# Substitutions in a nanobody against a molybdopterin synthase sulfur carrier subunit

The target is the sulfur carrier subunit of molybdopterin synthase from a gammaproteobacterium, a small protein that supplies sulfur for making the molybdenum cofactor.

Target sequence: MRIKVCYFARLREKLGISDEIIDLPDNCGNISSVRAVLQKRDEIWQQAFASDQSVLSALNHEMVTSDHQLEAGDELAFFPPVTGG

Starting nanobody: QVQLQESGGGLVQAGGSLRLSCAASGGTISDYNMGWFRQAPGKEREFVAASLVIGDRTYYADSVRGRFTISRDNAKNTVYLEMNSLKPEDTAVYYCAALDPSSVISGSPEGWAFWGQGTQVTVSS

Residues are numbered sequentially along each chain, without an antibody numbering scheme. The site centers on the target's Arg12 to Asp19, which runs from a helix through a loop into a strand, with Arg41 to Trp45 alongside. Initially, the binder's CDR3 residues Val104 to Gly107 lie along Gly16 to Asp19, while Arg57 and Tyr59 in CDR2 hydrogen-bond to the target's Leu15 backbone and touch Ile44 and Trp45, respectively.

Every structure and binding outcome here is computed, not measured. Each step modifies the current lead, the best design so far, and is judged against it. Substitutions always refer to the binder.

## Step 1: Gly55Tyr + Gly107Asp + Ser108Leu

Before these substitutions go on the order sheet, do they hurt predicted binding?

Result: Yes, predicted binding suffers badly, and no reliable complex emerges. In the lead, Gly55 in CDR2 has no lasting contact, Gly107 pairs its backbone with the target's Asp19, and Ser108 grazes that residue. An aspartate at 107 might repel Asp19, but any of the three could be responsible.

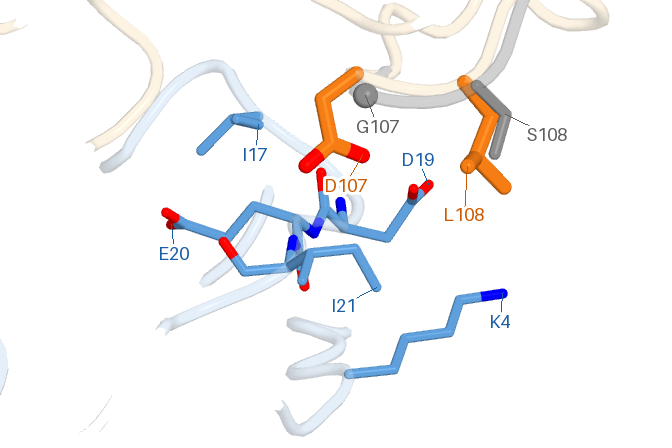
Gly107Asp and Ser108Leu overlaid on the lead's pose near the target's Lys4 and Asp19, with old side chains gray, new ones orange and target residues blue. Only one of the repeated predictions is pictured each time, with dashes for its possible hydrogen bonds; the discussion ignores those that don't recur across predictions.

## Step 2: Leu52Phe + Tyr59Gln + Ile105Leu

If we make these substitutions, do we lose predicted affinity?

Result: Yes, predicted affinity falls sharply, and the model cannot place the binder confidently. Leu52 in CDR2 only brushes the target's Gly16 in the lead, so the more obvious risks are losing Tyr59's ring against Trp45 and reshaping Ile105, which rests on Ile17 and bonds to Gly16 and Ser18.

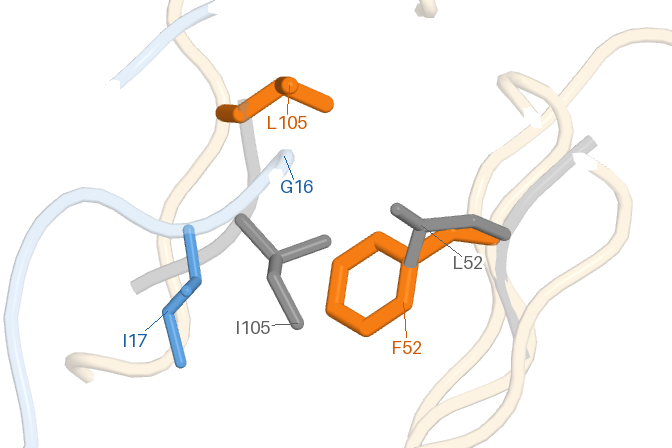
Ile105Leu and Leu52Phe overlaid on the lead's pose, beside the target's Gly16 and Ile17.

## Step 3: Leu52Arg + Leu99Ile + Ser103Asp

Does this trio bring stronger predicted binding than the current lead's?

Result: Yes, binding is predicted to strengthen, and all three are carried forward. Arg52 settles against the target's Gly16, which leucine only skimmed; a long side chain may suit a glycine's exposed backbone. CDR3 positions 99 and 103 make no persistent target contact before or after. The credit belongs to the group.

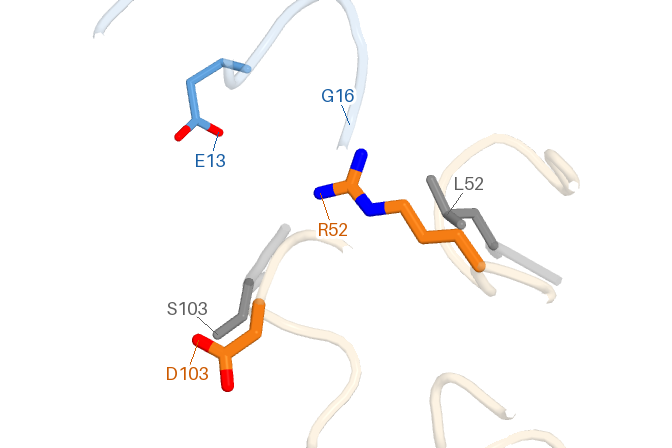
Leu52Arg and Ser103Asp, with the target's Glu13 and Gly16.

## Step 4: Arg52Gln + Ile105Gly + Ser108Asn

Before we order this variant, is it expected to bind less well?

Result: Yes, far less well in the model, which finds no dependable arrangement. The changes remove Arg52's side chain from the target's Gly16, strip away the side chain touching Ile17, and replace Ser108, which in this lead hydrogen-bonds to Asp19. Glycine at 105 may also loosen the loop.

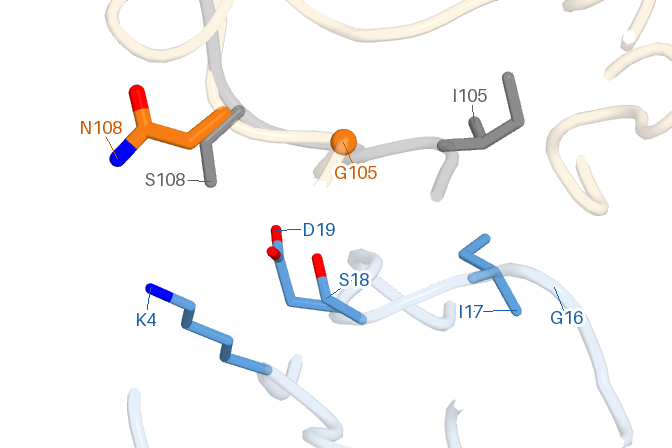
Ile105Gly and Ser108Asn overlaid on the lead's pose, along the target's Gly16 to Asp19.

## Step 5: Ser106Asn

If we make Ser106Asn, does computed affinity drop?

Result: Yes, computed affinity drops steeply, leaving no credible pose. Ser106 in CDR3 hydrogen-bonds to the target's Asp19. Asparagine can donate hydrogen bonds too, but is larger and holds its donor farther out, so this spot probably depends on serine's size and geometry.

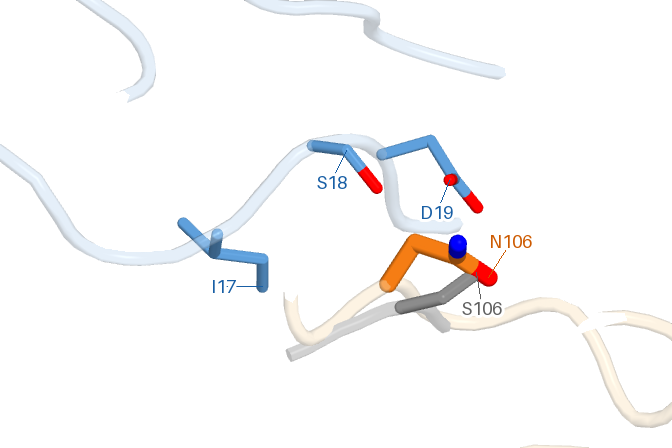
Ser106Asn overlaid on the lead's pose, near the target's Ile17, Ser18 and Asp19.

## Step 6: Arg57Lys + Ile105Val + Gly107Gln

Does this combination improve on the current lead's predicted binding?

Result: No, predicted binding weakens. Lys57 bonds to the target's Lys14 backbone but gives up arginine's Leu15 bond, Asp42 salt bridge and Ile44 contact. Val105 keeps the backbone bonds yet no longer reaches Ile17, and the binder's Asp62 loses a salt bridge to Arg41. Gln107 keeps its backbone bonds to Asp19 and adds contacts from there to Ile21, apparently too little to compensate.

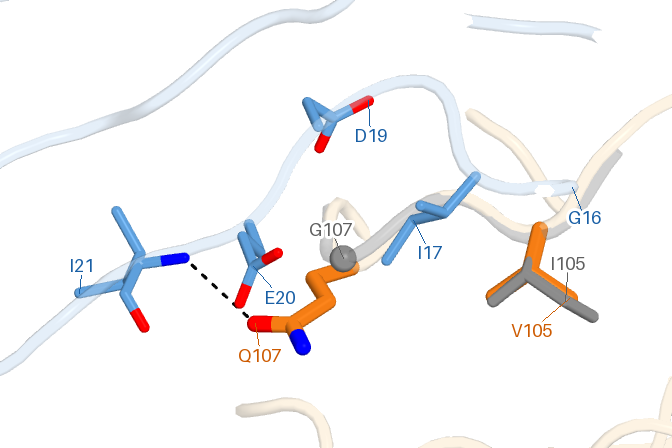
Ile105Val and Gly107Gln, with the target's Gly16, Ile17 and Asp19 to Ile21.

## Step 7: Arg57Phe + Tyr59Trp + Ile105Trp

Before these aromatics go on the order sheet, do they harm modelled binding?

Result: Yes, modelled binding suffers severely, and the binder's placement becomes uncertain. Phenylalanine cannot reproduce Arg57's salt bridge to the target's Asp42. Tyr59 and Ile105 both lie against Ile17 in the lead, so two tryptophans may crowd that area.

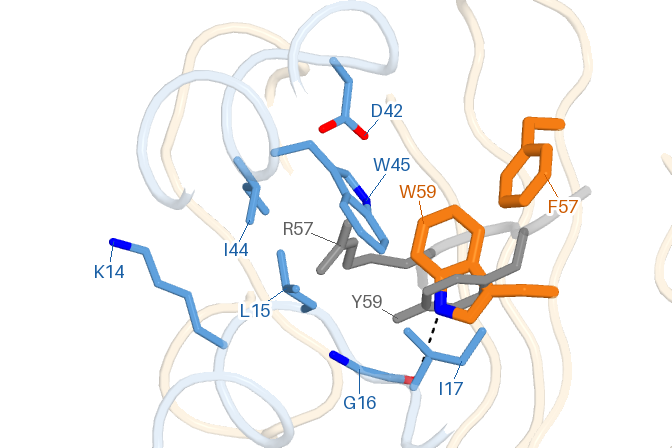
Tyr59Trp and Arg57Phe, with the target's Lys14 to Ile17, Asp42, Ile44 and Trp45.

## Step 8: Ser102Asn

If we make Ser102Asn, do we lose predicted affinity?

Result: No, we gain predicted affinity, and Asn102 joins the current lead. Neither residue at this CDR3 position holds a contact with the target, so contacts do not explain the gain. An effect on the loop's shape is one possibility.

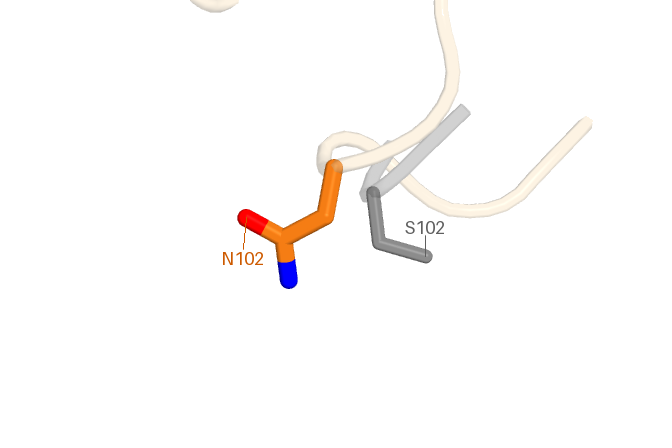
Ser102Asn, with no target residue close enough to be drawn.

## Step 9: Arg52Asn + Asp103Asn + Ile105Leu

Does this set bring about stronger computed binding?

Result: No, computed binding is much weaker. Asn52 falls out of contact with the target's Gly16, and position 103 stays clear of the target. Leu105 still touches Ile17 and pairs with Ser18 but loses the bond to Gly16, while the binder's Gly107 and Ser108 lose backbone bonds to Asp19. The loop seems to sit less snugly.

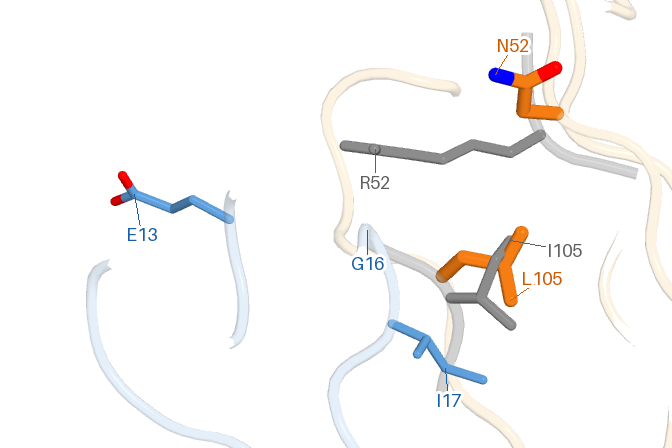
Ile105Leu and Arg52Asn, with the target's Glu13, Gly16 and Ile17.

## Step 10: Tyr59Trp + Ile105Leu + Ser108His

Before we order these, is binding predicted to suffer?

Result: Yes, predicted binding suffers greatly, and the binder adopts a different pose. Trp59 leaves the target's Leu15 to Ile17 for Arg2, Ile21 and Asp23. Leu105 pairs with Asp23 instead of Gly16 and Ser18, and His108 lies on Ile17 instead of bonding to Asp19. These new contacts appear a poor trade for the original alignment.

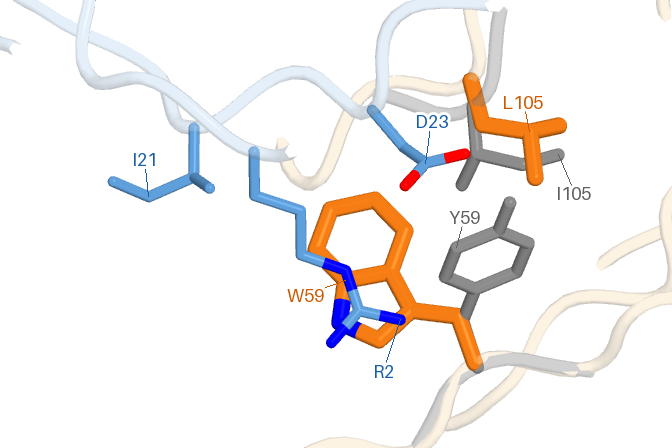
Tyr59Trp and Ile105Leu, with the old binder overlaid on the new pose, near the target's Arg2, Ile21 and Asp23.

## Step 11: Arg52Lys + Arg57Leu + Ser108Phe

If we make these three changes, does modelled affinity fall?

Result: Yes, modelled affinity falls a long way. Lys52 keeps the positive charge but only grazes the target's Gly16. Leu57 loses the Asp42 salt bridge and merely skims Leu15 and Ile44. Phe108 trades hydrogen bonds to Asp19 for contact with Lys4 and Asp19 to Ile21, a largely charged surface that probably offers a ring little reward.

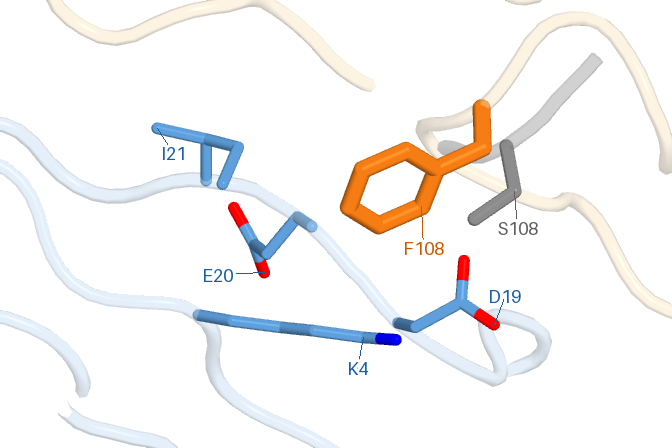
Ser108Phe, with the target's Lys4, Asp19, Glu20 and Ile21.

## Step 12: Arg52Thr

Does Arg52Thr give tighter predicted binding than the current lead's?

Result: No, predicted binding weakens drastically, with no trustworthy pose. This change stands alone, so position 52 itself matters. Threonine is short, branched and neutral, and probably cannot reach the target's Gly16 as arginine does.

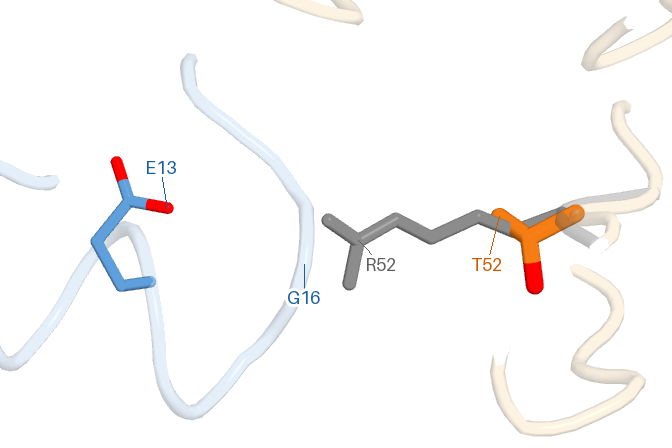
Arg52Thr overlaid on the lead's pose, near the target's Glu13 and Gly16.

## Step 13: Gly107Tyr

Before Gly107Tyr goes on the order sheet, does it hurt predicted binding?

Result: Yes, predicted binding suffers heavily. Tyr107 keeps the backbone bonds to the target's Asp19 and adds contact with Ile17, Asp19 and Glu20, but the binder's Ser108 loses a hydrogen bond to Asp19. The ring may disturb its neighbor, or the loop may need glycine's freedom to bend.

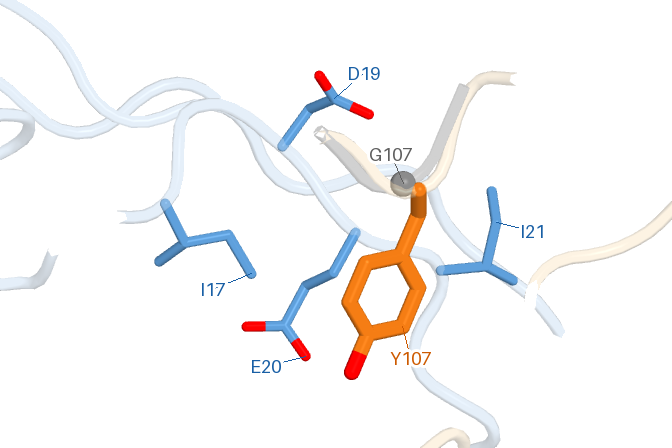
Gly107Tyr, with the target's Ile17 and Asp19 to Ile21.

## Step 14: Val104Thr + Ile105Asn + Ser106Asn

If we make these polar replacements, do we lose computed affinity?

Result: Yes, computed affinity plunges, and no convincing complex forms. In the lead, Val104 nestles against the target's Arg12 and Gly16 to Ser18, with Ile105 on Ile17. Making both polar could be costly, but Ser106Asn has a similar effect alone, so their share is unknown.

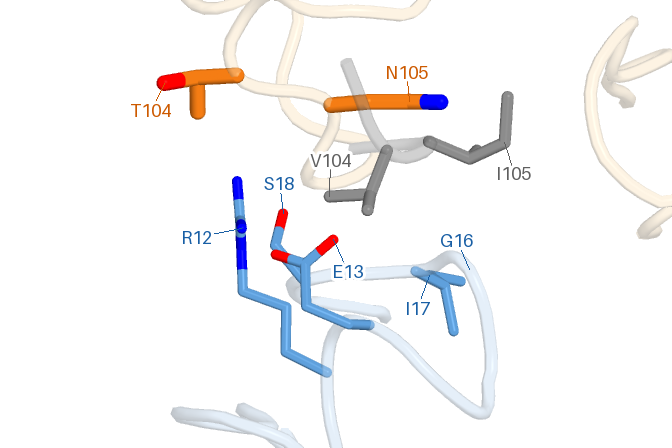
Ile105Asn and Val104Thr overlaid on the lead's pose, near the target's Arg12, Glu13 and Gly16 to Ser18.

## Step 15: Val104Ser

Does Val104Ser bring about stronger modelled binding?

Result: No, modelled binding weakens. Ser104 still touches the target's Arg12, Ile17 and Ser18 but loses Gly16. Valine's two methyl groups likely fill this spot better than a small polar side chain.

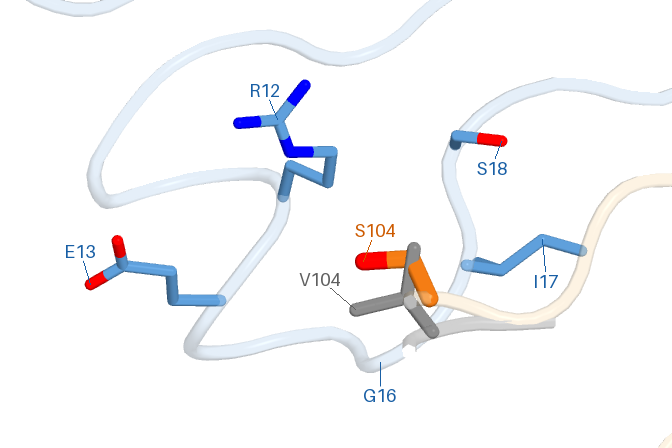
Val104Ser, with the target's Arg12, Glu13 and Gly16 to Ser18.

## Step 16: Tyr59Asn + Ser106Gly + Gly107Pro

Before we order this variant, is it predicted to bind worse?

Result: Yes, predicted binding is far worse, and the pose is unresolved. Asn59 lacks the ring that covers the target's Gly16 and Ile17, and Gly106 lacks the hydroxyl that bonds to Asp19. Proline has no backbone NH to donate, which may upset position 107's pairing with Asp19.

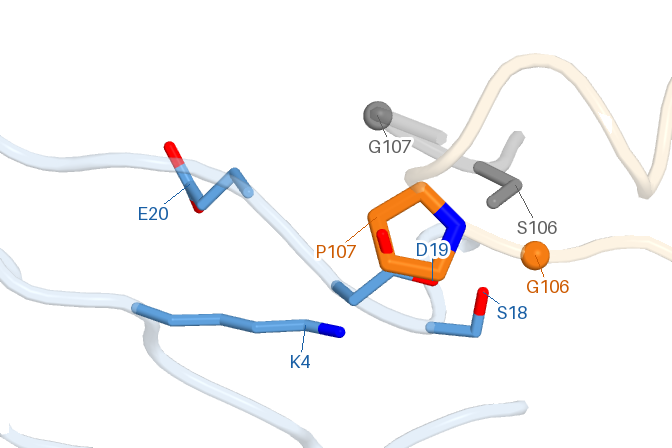
Gly107Pro and Ser106Gly overlaid on the lead's pose, near the target's Lys4 and Ser18 to Glu20.

## Step 17: Tyr59Trp + Ser106Tyr + Gly107Glu

If we make these substitutions, is affinity expected to fall?

Result: Yes, expected affinity falls steeply, and the model settles on no firm placement. All three add bulk where the lead already meets the target. Tyr106 replaces a compact partner for the target's Asp19, and Glu107 could bring negative charge near Asp19 and Glu20.

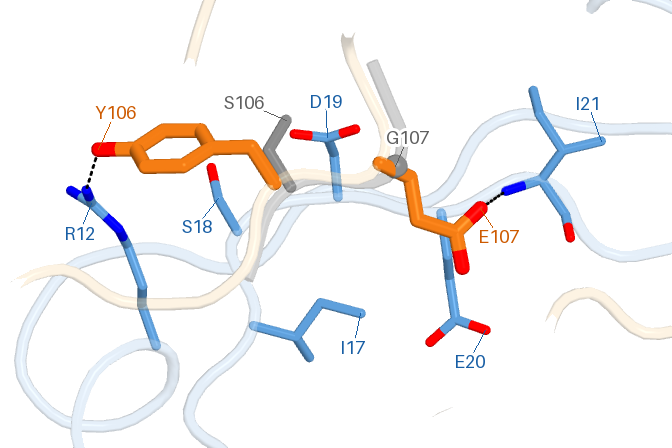
Gly107Glu and Ser106Tyr, with the target's Arg12 and Ile17 to Ile21.

## Step 18: Arg52Ser

Does Arg52Ser outdo the current lead in predicted binding?

Result: No, predicted binding is much weaker, without a reliable pose. Serine is unbranched yet fares like threonine, which points to the loss of arginine's reach toward the target's Gly16, and perhaps its charge, rather than to branching.

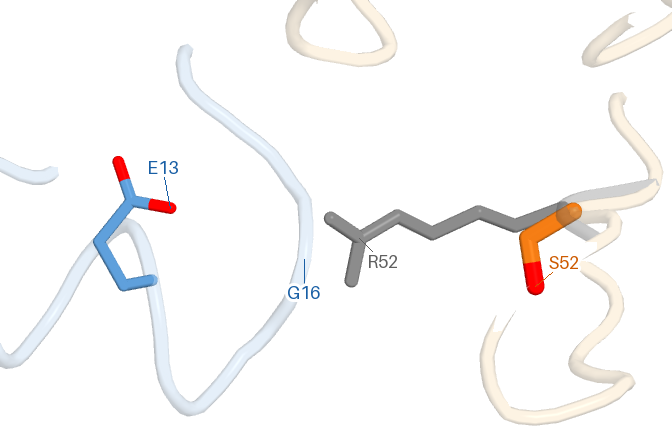
Arg52Ser overlaid on the lead's pose, near the target's Glu13 and Gly16.

## Step 19: Tyr59Phe

Before Tyr59Phe goes on the order sheet, does it hurt predicted binding?

Result: No, it is predicted to be essentially neutral, and the lead keeps Tyr59. Phe59 stays against the target's Gly16 and Ile17 but loses the hydrogen bond to the Leu15 backbone. The binder's Arg57 picks up a bond to that backbone while giving up its Asp42 salt bridge. The hydroxyl seems dispensable, perhaps because Arg57 stands in for it.

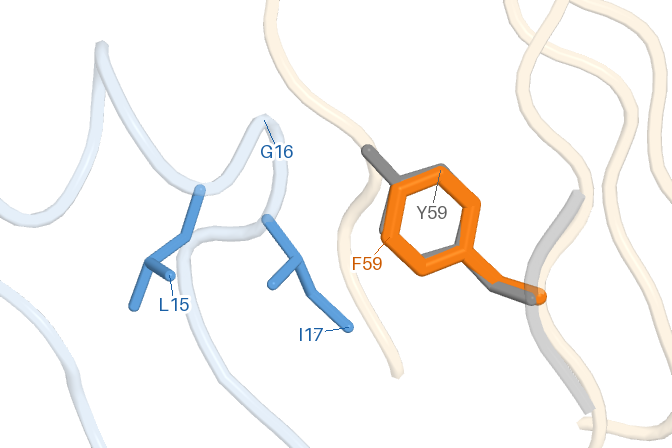
Tyr59Phe, with the target's Leu15, Gly16 and Ile17.

## The final design

The best design is the lead from step 8, carrying Leu52Arg + Leu99Ile + Ser102Asn + Ser103Asp. It is predicted to bind far better than the starting nanobody, with moderate confidence in the modelled interface.

Final sequence: QVQLQESGGGLVQAGGSLRLSCAASGGTISDYNMGWFRQAPGKEREFVAASRVIGDRTYYADSVRGRFTISRDNAKNTVYLEMNSLKPEDTAVYYCAAIDPNDVISGSPEGWAFWGQGTQVTVSS

Its framework also meets the target: Glu46 forms a salt bridge with Arg2, and Asp62 bonds to the backbone of Asp23. Like charges remain close between those two aspartates, and between the binder's Arg65 and the target's Arg41.

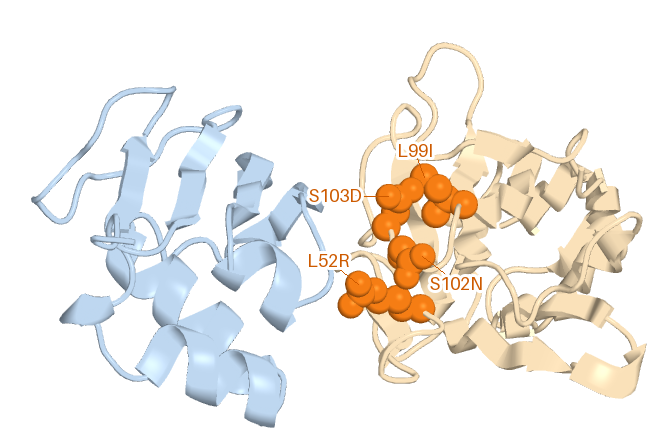
The whole final complex, with the target pale blue, the binder pale orange and side chains that differ from the start as orange spheres.

## What this target wants from a binder

The predictions favor a CDR3 that lies closely along the target's Gly16 to Asp19, held by backbone hydrogen bonds. Single substitutions support a compact hydrophobic valine at binder position 104, a small hydroxyl at 106 for Asp19, and glycine at 107. Ile105 against Ile17 and Ser108 against Asp19 also look worth keeping, though they are changed only alongside other positions. Away from the contacts, asparagine is favored over serine at 102.

In CDR2, the predictions favor a long arginine at 52, reaching the target's Gly16, and accept either tyrosine or phenylalanine at 59 over Gly16 and Ile17. Arg57 suits Asp42 and Ile44, although it is never replaced alone and its salt bridge can be traded for a backbone bond.

The models disfavor short side chains at 52, serine at 104, and extra bulk at 106 or 107. Every variant with tryptophan at 59 or an acid at 107 also fares poorly, always with other changes present. Added contact area does not pay in these predictions when it costs the hydrogen bonds along the target's loop and strand.